The target is a META domain-containing protein from Brevibacterium.

Target sequence: MADPTPQVQGRWNAQDPANAFLSFGDLVPEGESRPFTNPGEGQLSGSDGCNGVGGSYRPDGDTATIRRGPSTLRACPGVDTWLRGAAKVRVDGDTLHVFNSRDEEIGTLTRAHDA

Starting binder sequence: PSPAFRRLLEEVLEKSKAVKTEEEVMELMNEALKRLAVIVGDSLELYRRFLREGYRRVENPLMKEFYRWFFRTNFYGELLNQ

Modelled complex:
Amino acid sequence: MADPTPQVQGRWNAQDPANAFLSFGDLVPEGESRPFTNPGEGQLSGSDGCNGVGGSYRPDGDTATIRRGPSTLRACPGVDTWLRGAAKVRVDGDTLHVFNSRDEEIGTLTRAHDA
Amino acid sequence: PSPAFRRLLEEVLEKSKAVKTEEEVMELMNEALKRLAVIVGDSLELYRRFLREGYRRVENPLMKEFYRWFFRTNFYGELLNQ
Repeated sequence: MADPTPQVQGRWNAQDPANAFLSFGDLVPEGESRPFTNPGEGQLSGSDGCNGVGGSYRPDGDTATIRRGPSTLRACPGVDTWLRGAAKVRVDGDTLHVFNSRDEEIGTLTRAHDA
Repeated sequence: PSPAFRRLLEEVLEKSKAVKTEEEVMELMNEALKRLAVIVGDSLELYRRFLREGYRRVENPLMKEFYRWFFRTNFYGELLNQ
């Protein structure tokens, strides 16, 4: 039985902007139906420091691909909204490497701990 | 809120009556959010007001689920009814 908890699951914070983050929720079990999230995927929530970075994700080992949904579309001058480009991630311990749709690394996030 | 804000909200509510699939909801709301951005600019409060009012008034169950999903994914840490 494969580990049912994805390695990406949980919250990951950016250093800059300080309020940017991604949060990977529980997977929807195969055979269940959940609005706007397919079986085998989980809900993604987050922020690029200005607008939401939300949708769903599909894990594969230490990686996950992101399927983006609608967001607010505010302008935030002076905010480096690099996380807006997130399309894939890879876990490396307490570091989450973030890649754009062209498979280029665009930044890293740090695992948040509930303690 | 402005007359444009109210007109957009009424348009979304009317169009929501015919929506039957998640794809149709996404198409409707992607367009609405683009138009809303022009109307409300960088006012996060007016974004929240639009979404809360839409949720309160929409009758289509799938649209209600969209508002819940959107609030969770875009307003992490806030409750829809705050």

All structures and outcomes here are computed predictions, not experimental measurements.

Does editing the binder's valine 25 to phenylalanine and asparagine 30 to methionine leave the target bound more firmly? No, less firmly, by prediction. These helix 2 positions still touch target Phe36 and Pro70, respectively, but binder Leu62 and Glu65 lose contact with the target's Pro35–Phe36 loop, and binder Tyr47 loses a hydrogen bond. The larger side chains may disturb the fit. The starting binder remains the parent sequence.

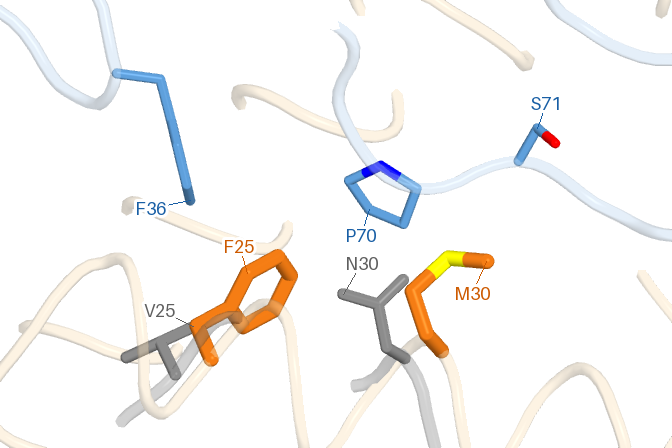
Valine 25 to phenylalanine and asparagine 30 to methionine, with old side chains gray, new ones orange, and target Phe36, Pro70 and Ser71 blue. The close-ups each come from a single predicted structure, whose polar contacts are dashed; the text counts only contacts that most of the models share.

Is valine 25 to alanine with leucine 44 to glutamate a gain, a loss or neutral for binding? A predicted gain. Ala25 still reaches target Phe36, while Glu44 in helix 3 keeps leucine's contact with target Arg74 and adds a salt bridge. Opposite charges plausibly help, though this step cannot separate the edits. Both enter the parent sequence.

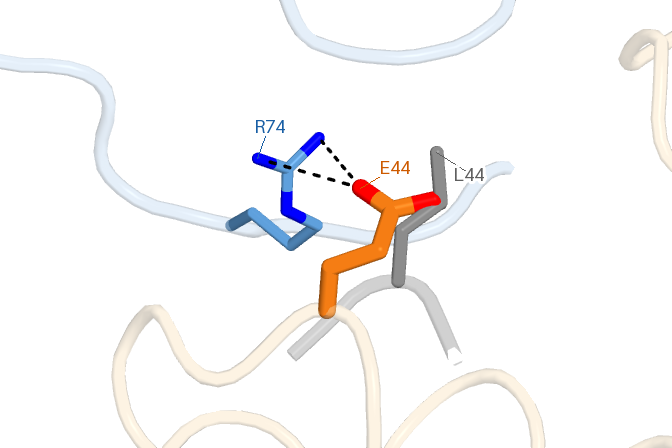
Leucine 44 to glutamate, beside target Arg74.

Is binding preserved with glutamate 22 to methionine and aspartate 42 to glutamate? No, predicted binding is greatly reduced. Glu22 in helix 2 hydrogen-bonds to the backbone of target Phe36, whereas methionine only rests against that residue and Pro35. In the binder's loop, Glu42 keeps contact with target Ala75 and adds Pro77. The missing hydrogen bond seems the likelier cause, and neither edit is kept.

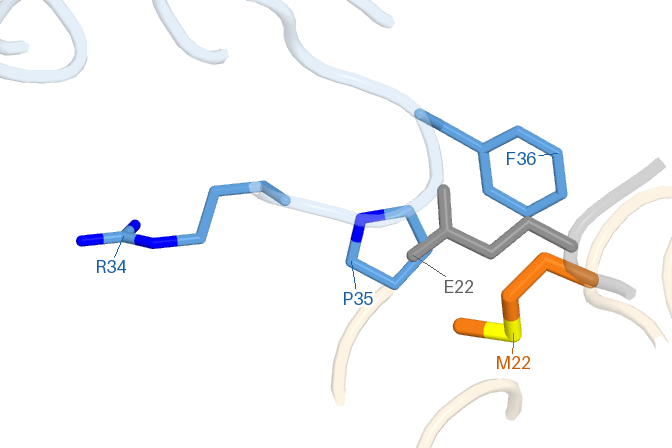
Glutamate 22 to methionine, near target Arg34, Pro35 and Phe36.

Do aspartate 42 to serine and asparagine 74 to valine make a stronger binder than the parent sequence? No, a weaker one in the model. Ser42 only grazes target Arg74 and Ala75. Val74 in helix 4 stays against target Gly52 but lacks the amide that bonds to the backbone of target Pro70, which may contribute to the loss.

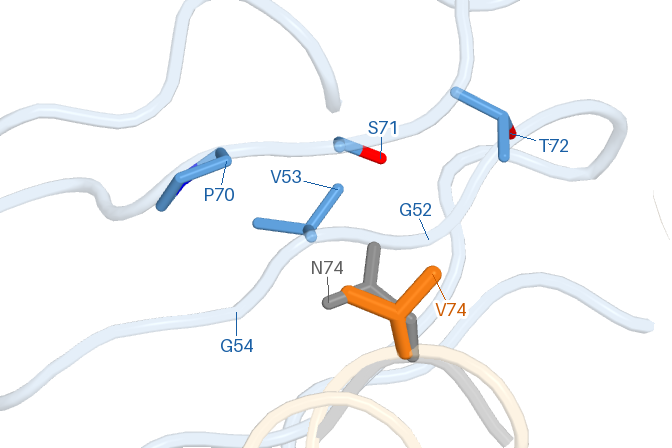
Asparagine 74 to valine, with target Gly52, Pro70 and their neighbours.

Does glutamate 44 to aspartate, with leucine 51 to phenylalanine, weaken or strengthen binding? It weakens predicted binding. The shorter Asp44 keeps the salt bridge to target Arg74 but no longer lies against that residue. Leu51 only brushes target Thr72, and Phe51 finds no lasting partner. Reduced packing or a poorly accommodated ring could be responsible.

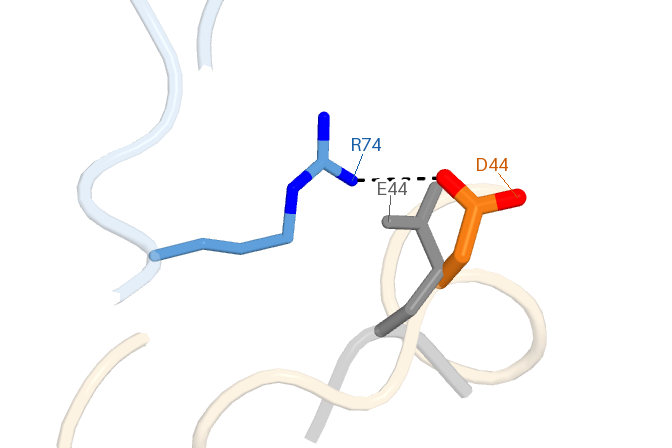
Glutamate 44 to aspartate, beside target Arg74.

Does the binder do better with lysine 34 to phenylalanine and tryptophan 69 to methionine? No, its computed binding is far worse. Either residue at 34 touches target Leu73. Trp69 in helix 4 spans target Phe36, Gly55 and Pro70, while methionine reaches only Phe36. That smaller footprint may matter, but its effect cannot be separated from the replacement of the lysine.

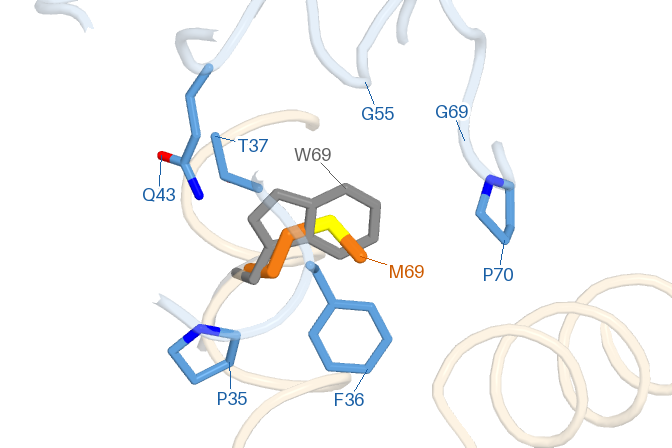
Tryptophan 69 to methionine, near target Phe36, Gly55 and Pro70.

Is the target held more firmly after glutamate 22 to tryptophan and asparagine 74 to threonine? No, much less firmly, the model predicts. Both new side chains touch the target, but the hydrogen bonds to its backbone at Phe36 and Pro70 disappear. Binder Ala25, Leu62 and Phe66 also lose target Phe36, suggesting that the bulky tryptophan unsettles the packing around that ring.

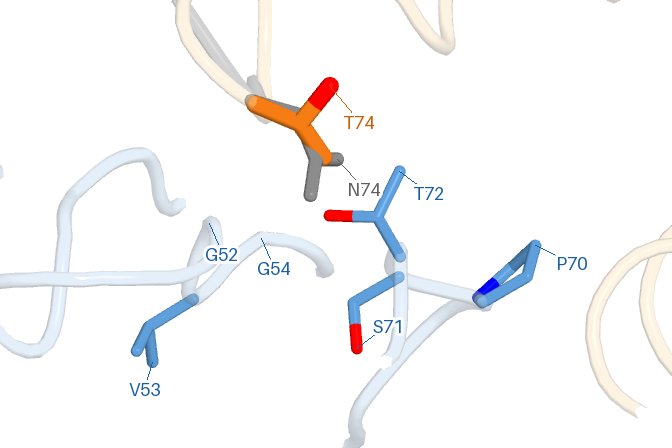
Asparagine 74 to threonine, near target Gly52, Pro70 and Thr72.

Does glutamate 22 to tryptophan with methionine 26 to valine count as a gain, a loss or neutral? A large predicted loss. Val26 retains methionine's partners, target Phe36 and Pro70, but Trp22 gives up the backbone hydrogen bond and meets only target Pro35. Binder Ala25, Leu62 and Phe66 again part from target Phe36, which points toward the edit shared with the previous step.

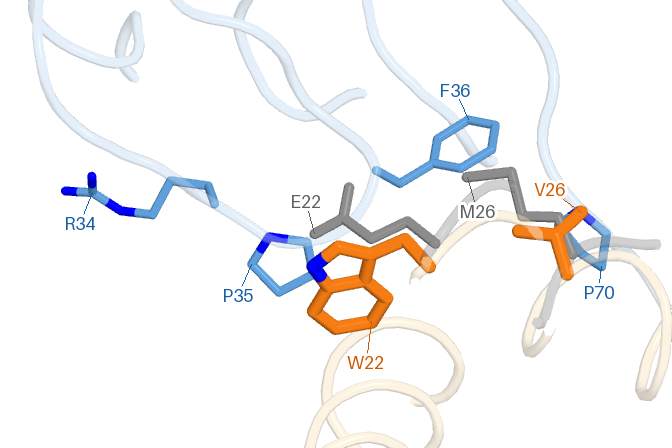
Glutamate 22 to tryptophan and methionine 26 to valine, with target Pro35, Phe36 and Pro70.

Does binding survive tyrosine 47 to glycine and phenylalanine 75 to tyrosine? Yes, it is essentially preserved in the prediction. Gly47 in helix 3 gives up contacts with target Thr72 and Arg74, along with hydrogen bonds to the target backbone. Tyr75, like phenylalanine, lies against target Phe21, Ser45 and Gly46. A new backbone hydrogen bond between binder Gly41 and target Ala75 may compensate. The parent sequence stays unchanged.

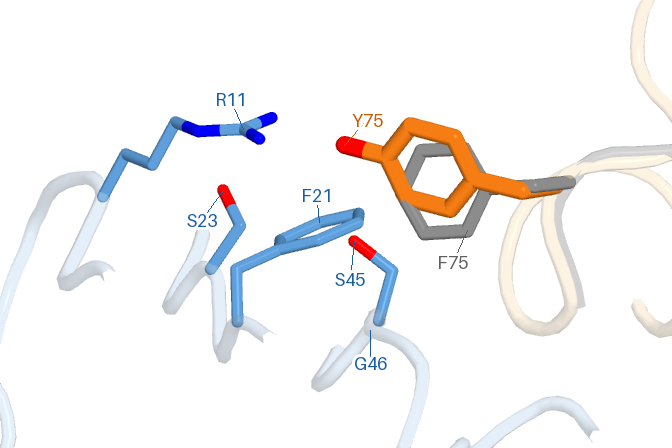
Phenylalanine 75 to tyrosine, near target Phe21, Ser45 and Gly46.

Is the variant with glutamate 44 to aspartate and phenylalanine 66 to glutamine a stronger binder? No, it is modelled as weaker. Asp44 again keeps only the salt bridge to target Arg74. Gln66 in helix 4 touches target Phe36 but loses Pro70, and a polar amide probably suits these nonpolar rings less well. Either edit could account for the decline.

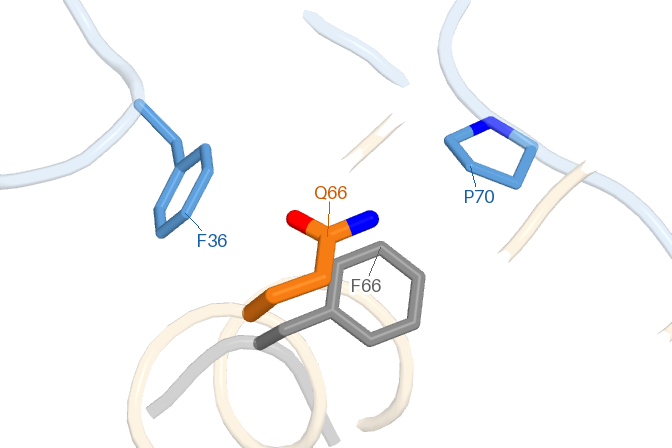
Phenylalanine 66 to glutamine, with target Phe36 and Pro70.

Do methionine 26 to phenylalanine and arginine 49 to glutamate weaken or strengthen binding? They strengthen it, by prediction. Phe26 in helix 2 keeps target Phe36 and Pro70 and also reaches Gly69, whose lack of a side chain may let a flat ring sit close. Neither residue at 49 makes steady contact, though a charge effect remains possible. Both edits join the parent sequence.

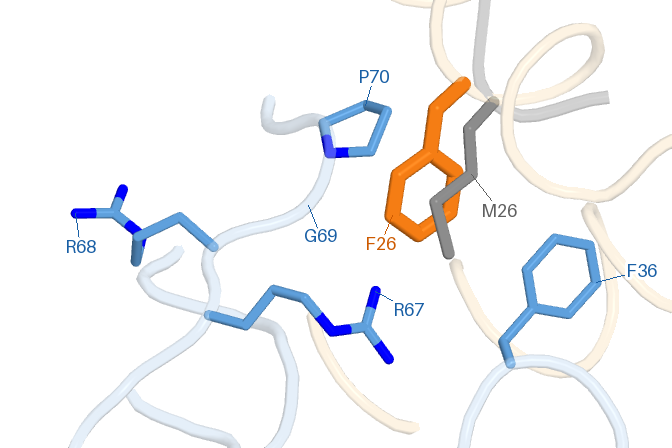
Methionine 26 to phenylalanine, near target Phe36, Gly69 and Pro70.

Is the target bound better with asparagine 30 to tryptophan and threonine 73 to tryptophan? No, far worse in the model. Trp30 keeps target Pro70 and adds Gly69. Trp73 trades target Gln43 for Ser45, Gly54 and Gly55, bonding to the Gly54 backbone. Binder Ala37 loses target Leu73 and binder Phe75 loses target Ser45, but the contacts do not readily explain so large a drop.

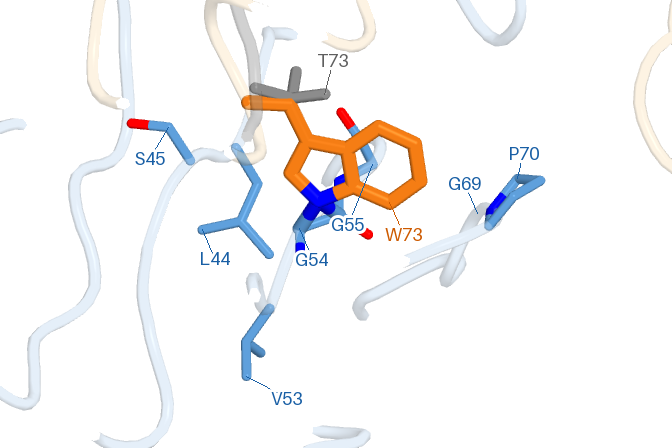
Threonine 73 to tryptophan, near target Ser45, Gly54 and Gly55.

Would alanine 25 to phenylalanine and asparagine 74 to leucine give a firmer hold on the target? No, the predicted hold is much looser. Despite its size, Phe25 scarcely meets target Phe36, which alanine contacts. Leu74 lies along target Pro70, Ser71 and Thr72 but cannot make asparagine's hydrogen bond. Both changes echo earlier losses, suggesting limited room at 25 and a preference for asparagine at 74.

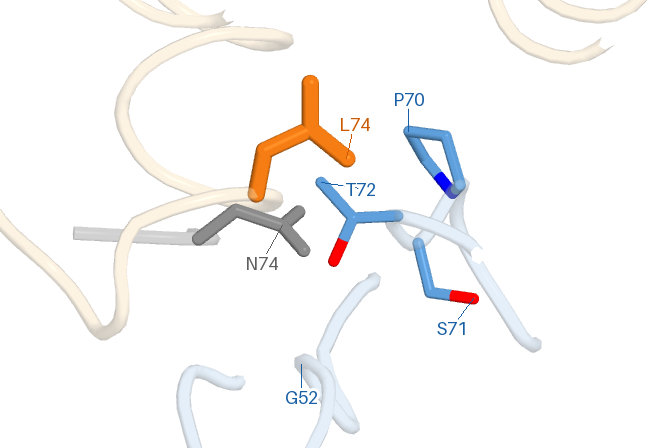
Asparagine 74 to leucine, with target Gly52, Pro70, Ser71 and Thr72.

Is tryptophan 69 to methionine with phenylalanine 75 to glycine a gain, a loss or neutral? Neutral, as computed. Met69 retains only target Phe36, Gly75 leaves target Phe21, Ser45 and Gly46, and binder Asn74 loses its hydrogen bond. However, binder Thr73 forms a backbone-to-backbone hydrogen bond with target Gly46. Glycine may allow a closer approach that offsets the losses. Neither edit is carried forward from this step.

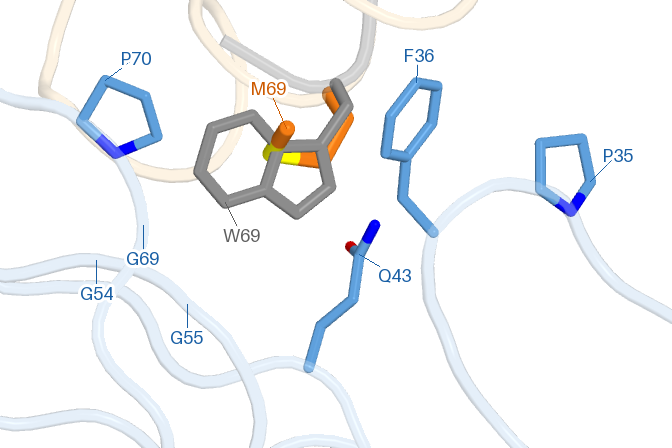
Tryptophan 69 to methionine, with target Phe36, Gly54, Gly55, Gly69 and Pro70.

Is binding maintained with phenylalanine 26 to methionine and tryptophan 69 to asparagine? No, it is predicted to fall sharply. Met26 loses target Gly69. Asn69 touches target Phe36 and hydrogen-bonds to Gln43, but leaves target Gly54, Gly55, Gly69 and Pro70. Binder Asn74 also loses its hydrogen bond. Removing both aromatic side chains probably leaves this surface poorly covered.

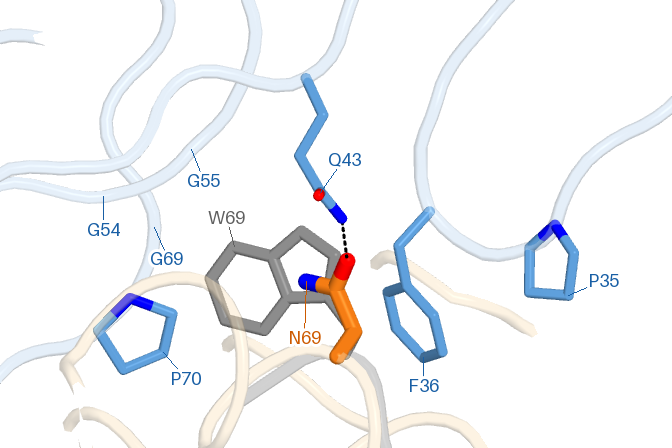
Tryptophan 69 to asparagine, near target Phe36, Gln43 and Pro70.

Do glutamate 22 to leucine and alanine 37 to isoleucine yield a stronger binder? No, a far weaker one is predicted. In the parent sequence, Glu22 bonds to the backbone of target Phe36 and Ala37 touches target Leu73. The variant cannot be placed reliably on the target, so there are no new contacts to interpret.

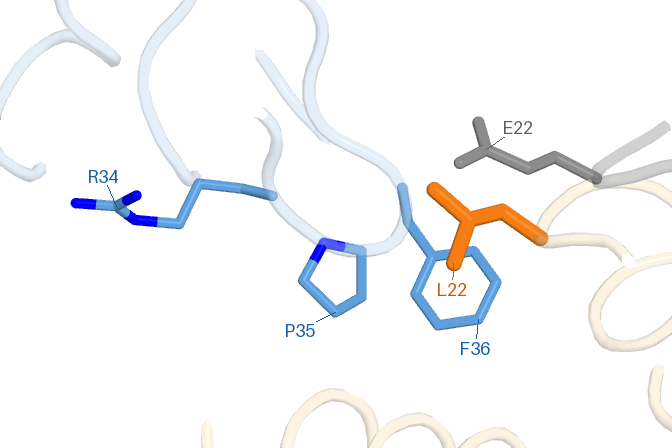
Glutamate 22 to leucine, with target Arg34, Pro35 and Phe36.

Does aspartate 42 to asparagine with tyrosine 47 to threonine weaken or strengthen binding? Neither; predicted binding is steady. Asn42 shifts from target Arg74 to Ala75, bonding to its backbone. Thr47 keeps target Thr72 but loses Arg74, and binder Glu44 loses its salt bridge. Contacts along this target loop seem fairly interchangeable. The parent sequence is retained.

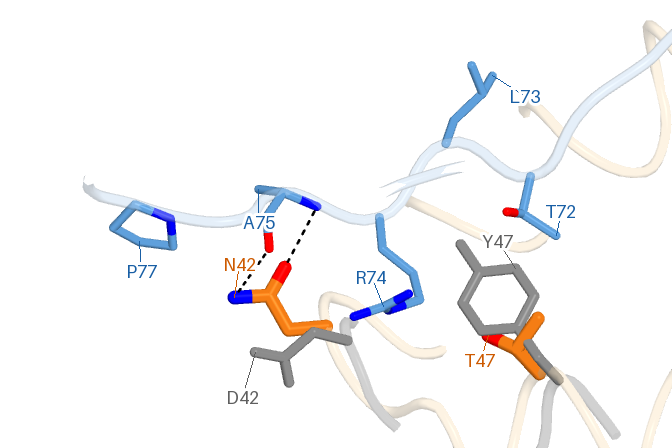
Tyrosine 47 to threonine and aspartate 42 to asparagine, near target Thr72, Arg74 and Ala75.

Does the binder bind better with glutamate 22 to leucine and lysine 34 to leucine? No, much worse, according to the model. Leu34 makes fuller contact with target Leu73, but Leu22 touches only target Pro35 and forfeits the backbone hydrogen bond. Binder Ala25 and Leu62 also lose target Phe36, further suggesting that glutamate anchors this loop.

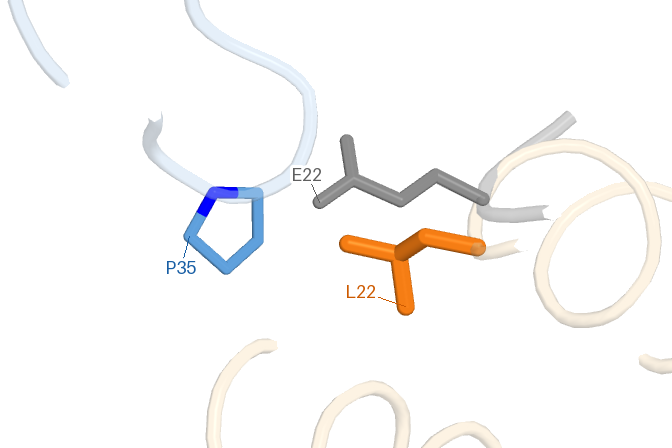
Glutamate 22 to leucine beside target Pro35, with the old binder overlaid on the new pose.

Do tyrosine 47 to threonine and phenylalanine 75 to glycine leave the target more firmly bound? Yes, more firmly, in the prediction. Thr47 keeps tyrosine's contacts with target Thr72 and Arg74, while Gly75 gives up target Phe21, Ser45 and Gly46. Binder Asp42 gains a hydrogen bond from its backbone to target Arg74, and binder Glu44 exchanges its salt bridge for packing against that arginine. The smaller side chains may let the binder settle better, though neither edit is tested alone. Both are kept.

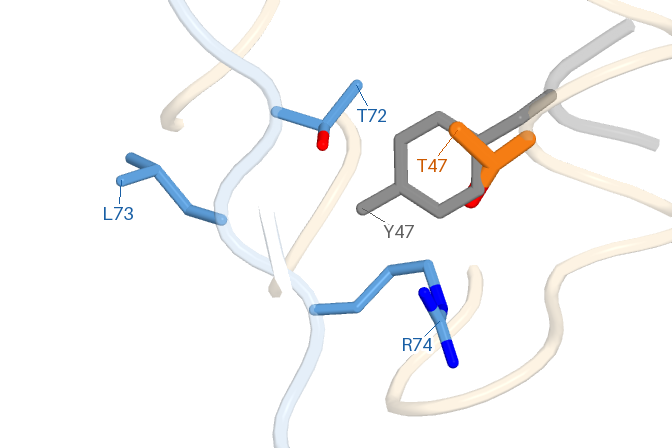
Tyrosine 47 to threonine, with target Thr72, Leu73 and Arg74.

That step gives the best design overall, predicted to bind far better than the start. It carries valine 25 to alanine, methionine 26 to phenylalanine, leucine 44 to glutamate, tyrosine 47 to threonine, arginine 49 to glutamate and phenylalanine 75 to glycine.

Final binder sequence: PSPAFRRLLEEVLEKSKAVKTEEEAFELMNEALKRLAVIVGDSEELTREFLREGYRRVENPLMKEFYRWFFRTNGYGELLNQ

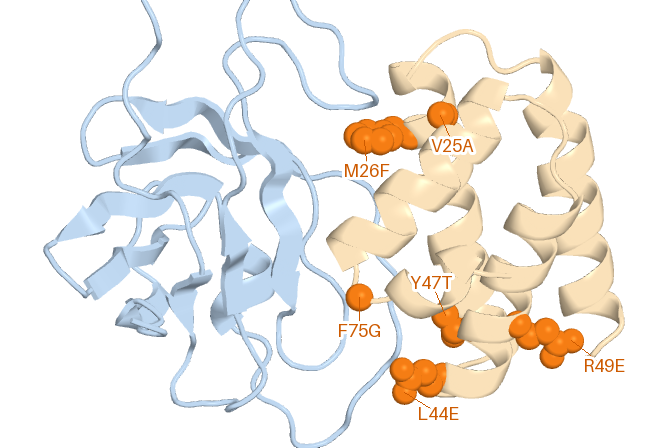
The whole final complex, with the target pale blue, the binder pale orange and side chains that differ from the start as orange spheres.

What does this target want from a binder? Because the edits come in pairs, preferences at single positions are inferences. The predictions favor an aromatic surface over target Phe36, Pro70 and the nearby glycines, supplied by binder Phe26, Phe66, Trp69 and Phe70, with a small residue at 25. They also favor polar side chains that can bond to the target's loop backbone: binder Glu22 at target Phe36, and binder Asn74 at target Pro70. Every variant replacing Glu22 fares far worse, and every one replacing Asn74 loses ground.

Around target Thr72 and Arg74, the predictions favor binder Glu44 and accept a compact residue such as threonine at 47, best paired with glycine at 75. The salt bridge itself appears dispensable, as do the rings at 47 and 75. They disfavor hydrophobic replacements at binder positions 22 and 74, phenylalanine at 25, aspartate at 44, paired tryptophans at 30 and 73, and removing the rings at 26 and 69 together.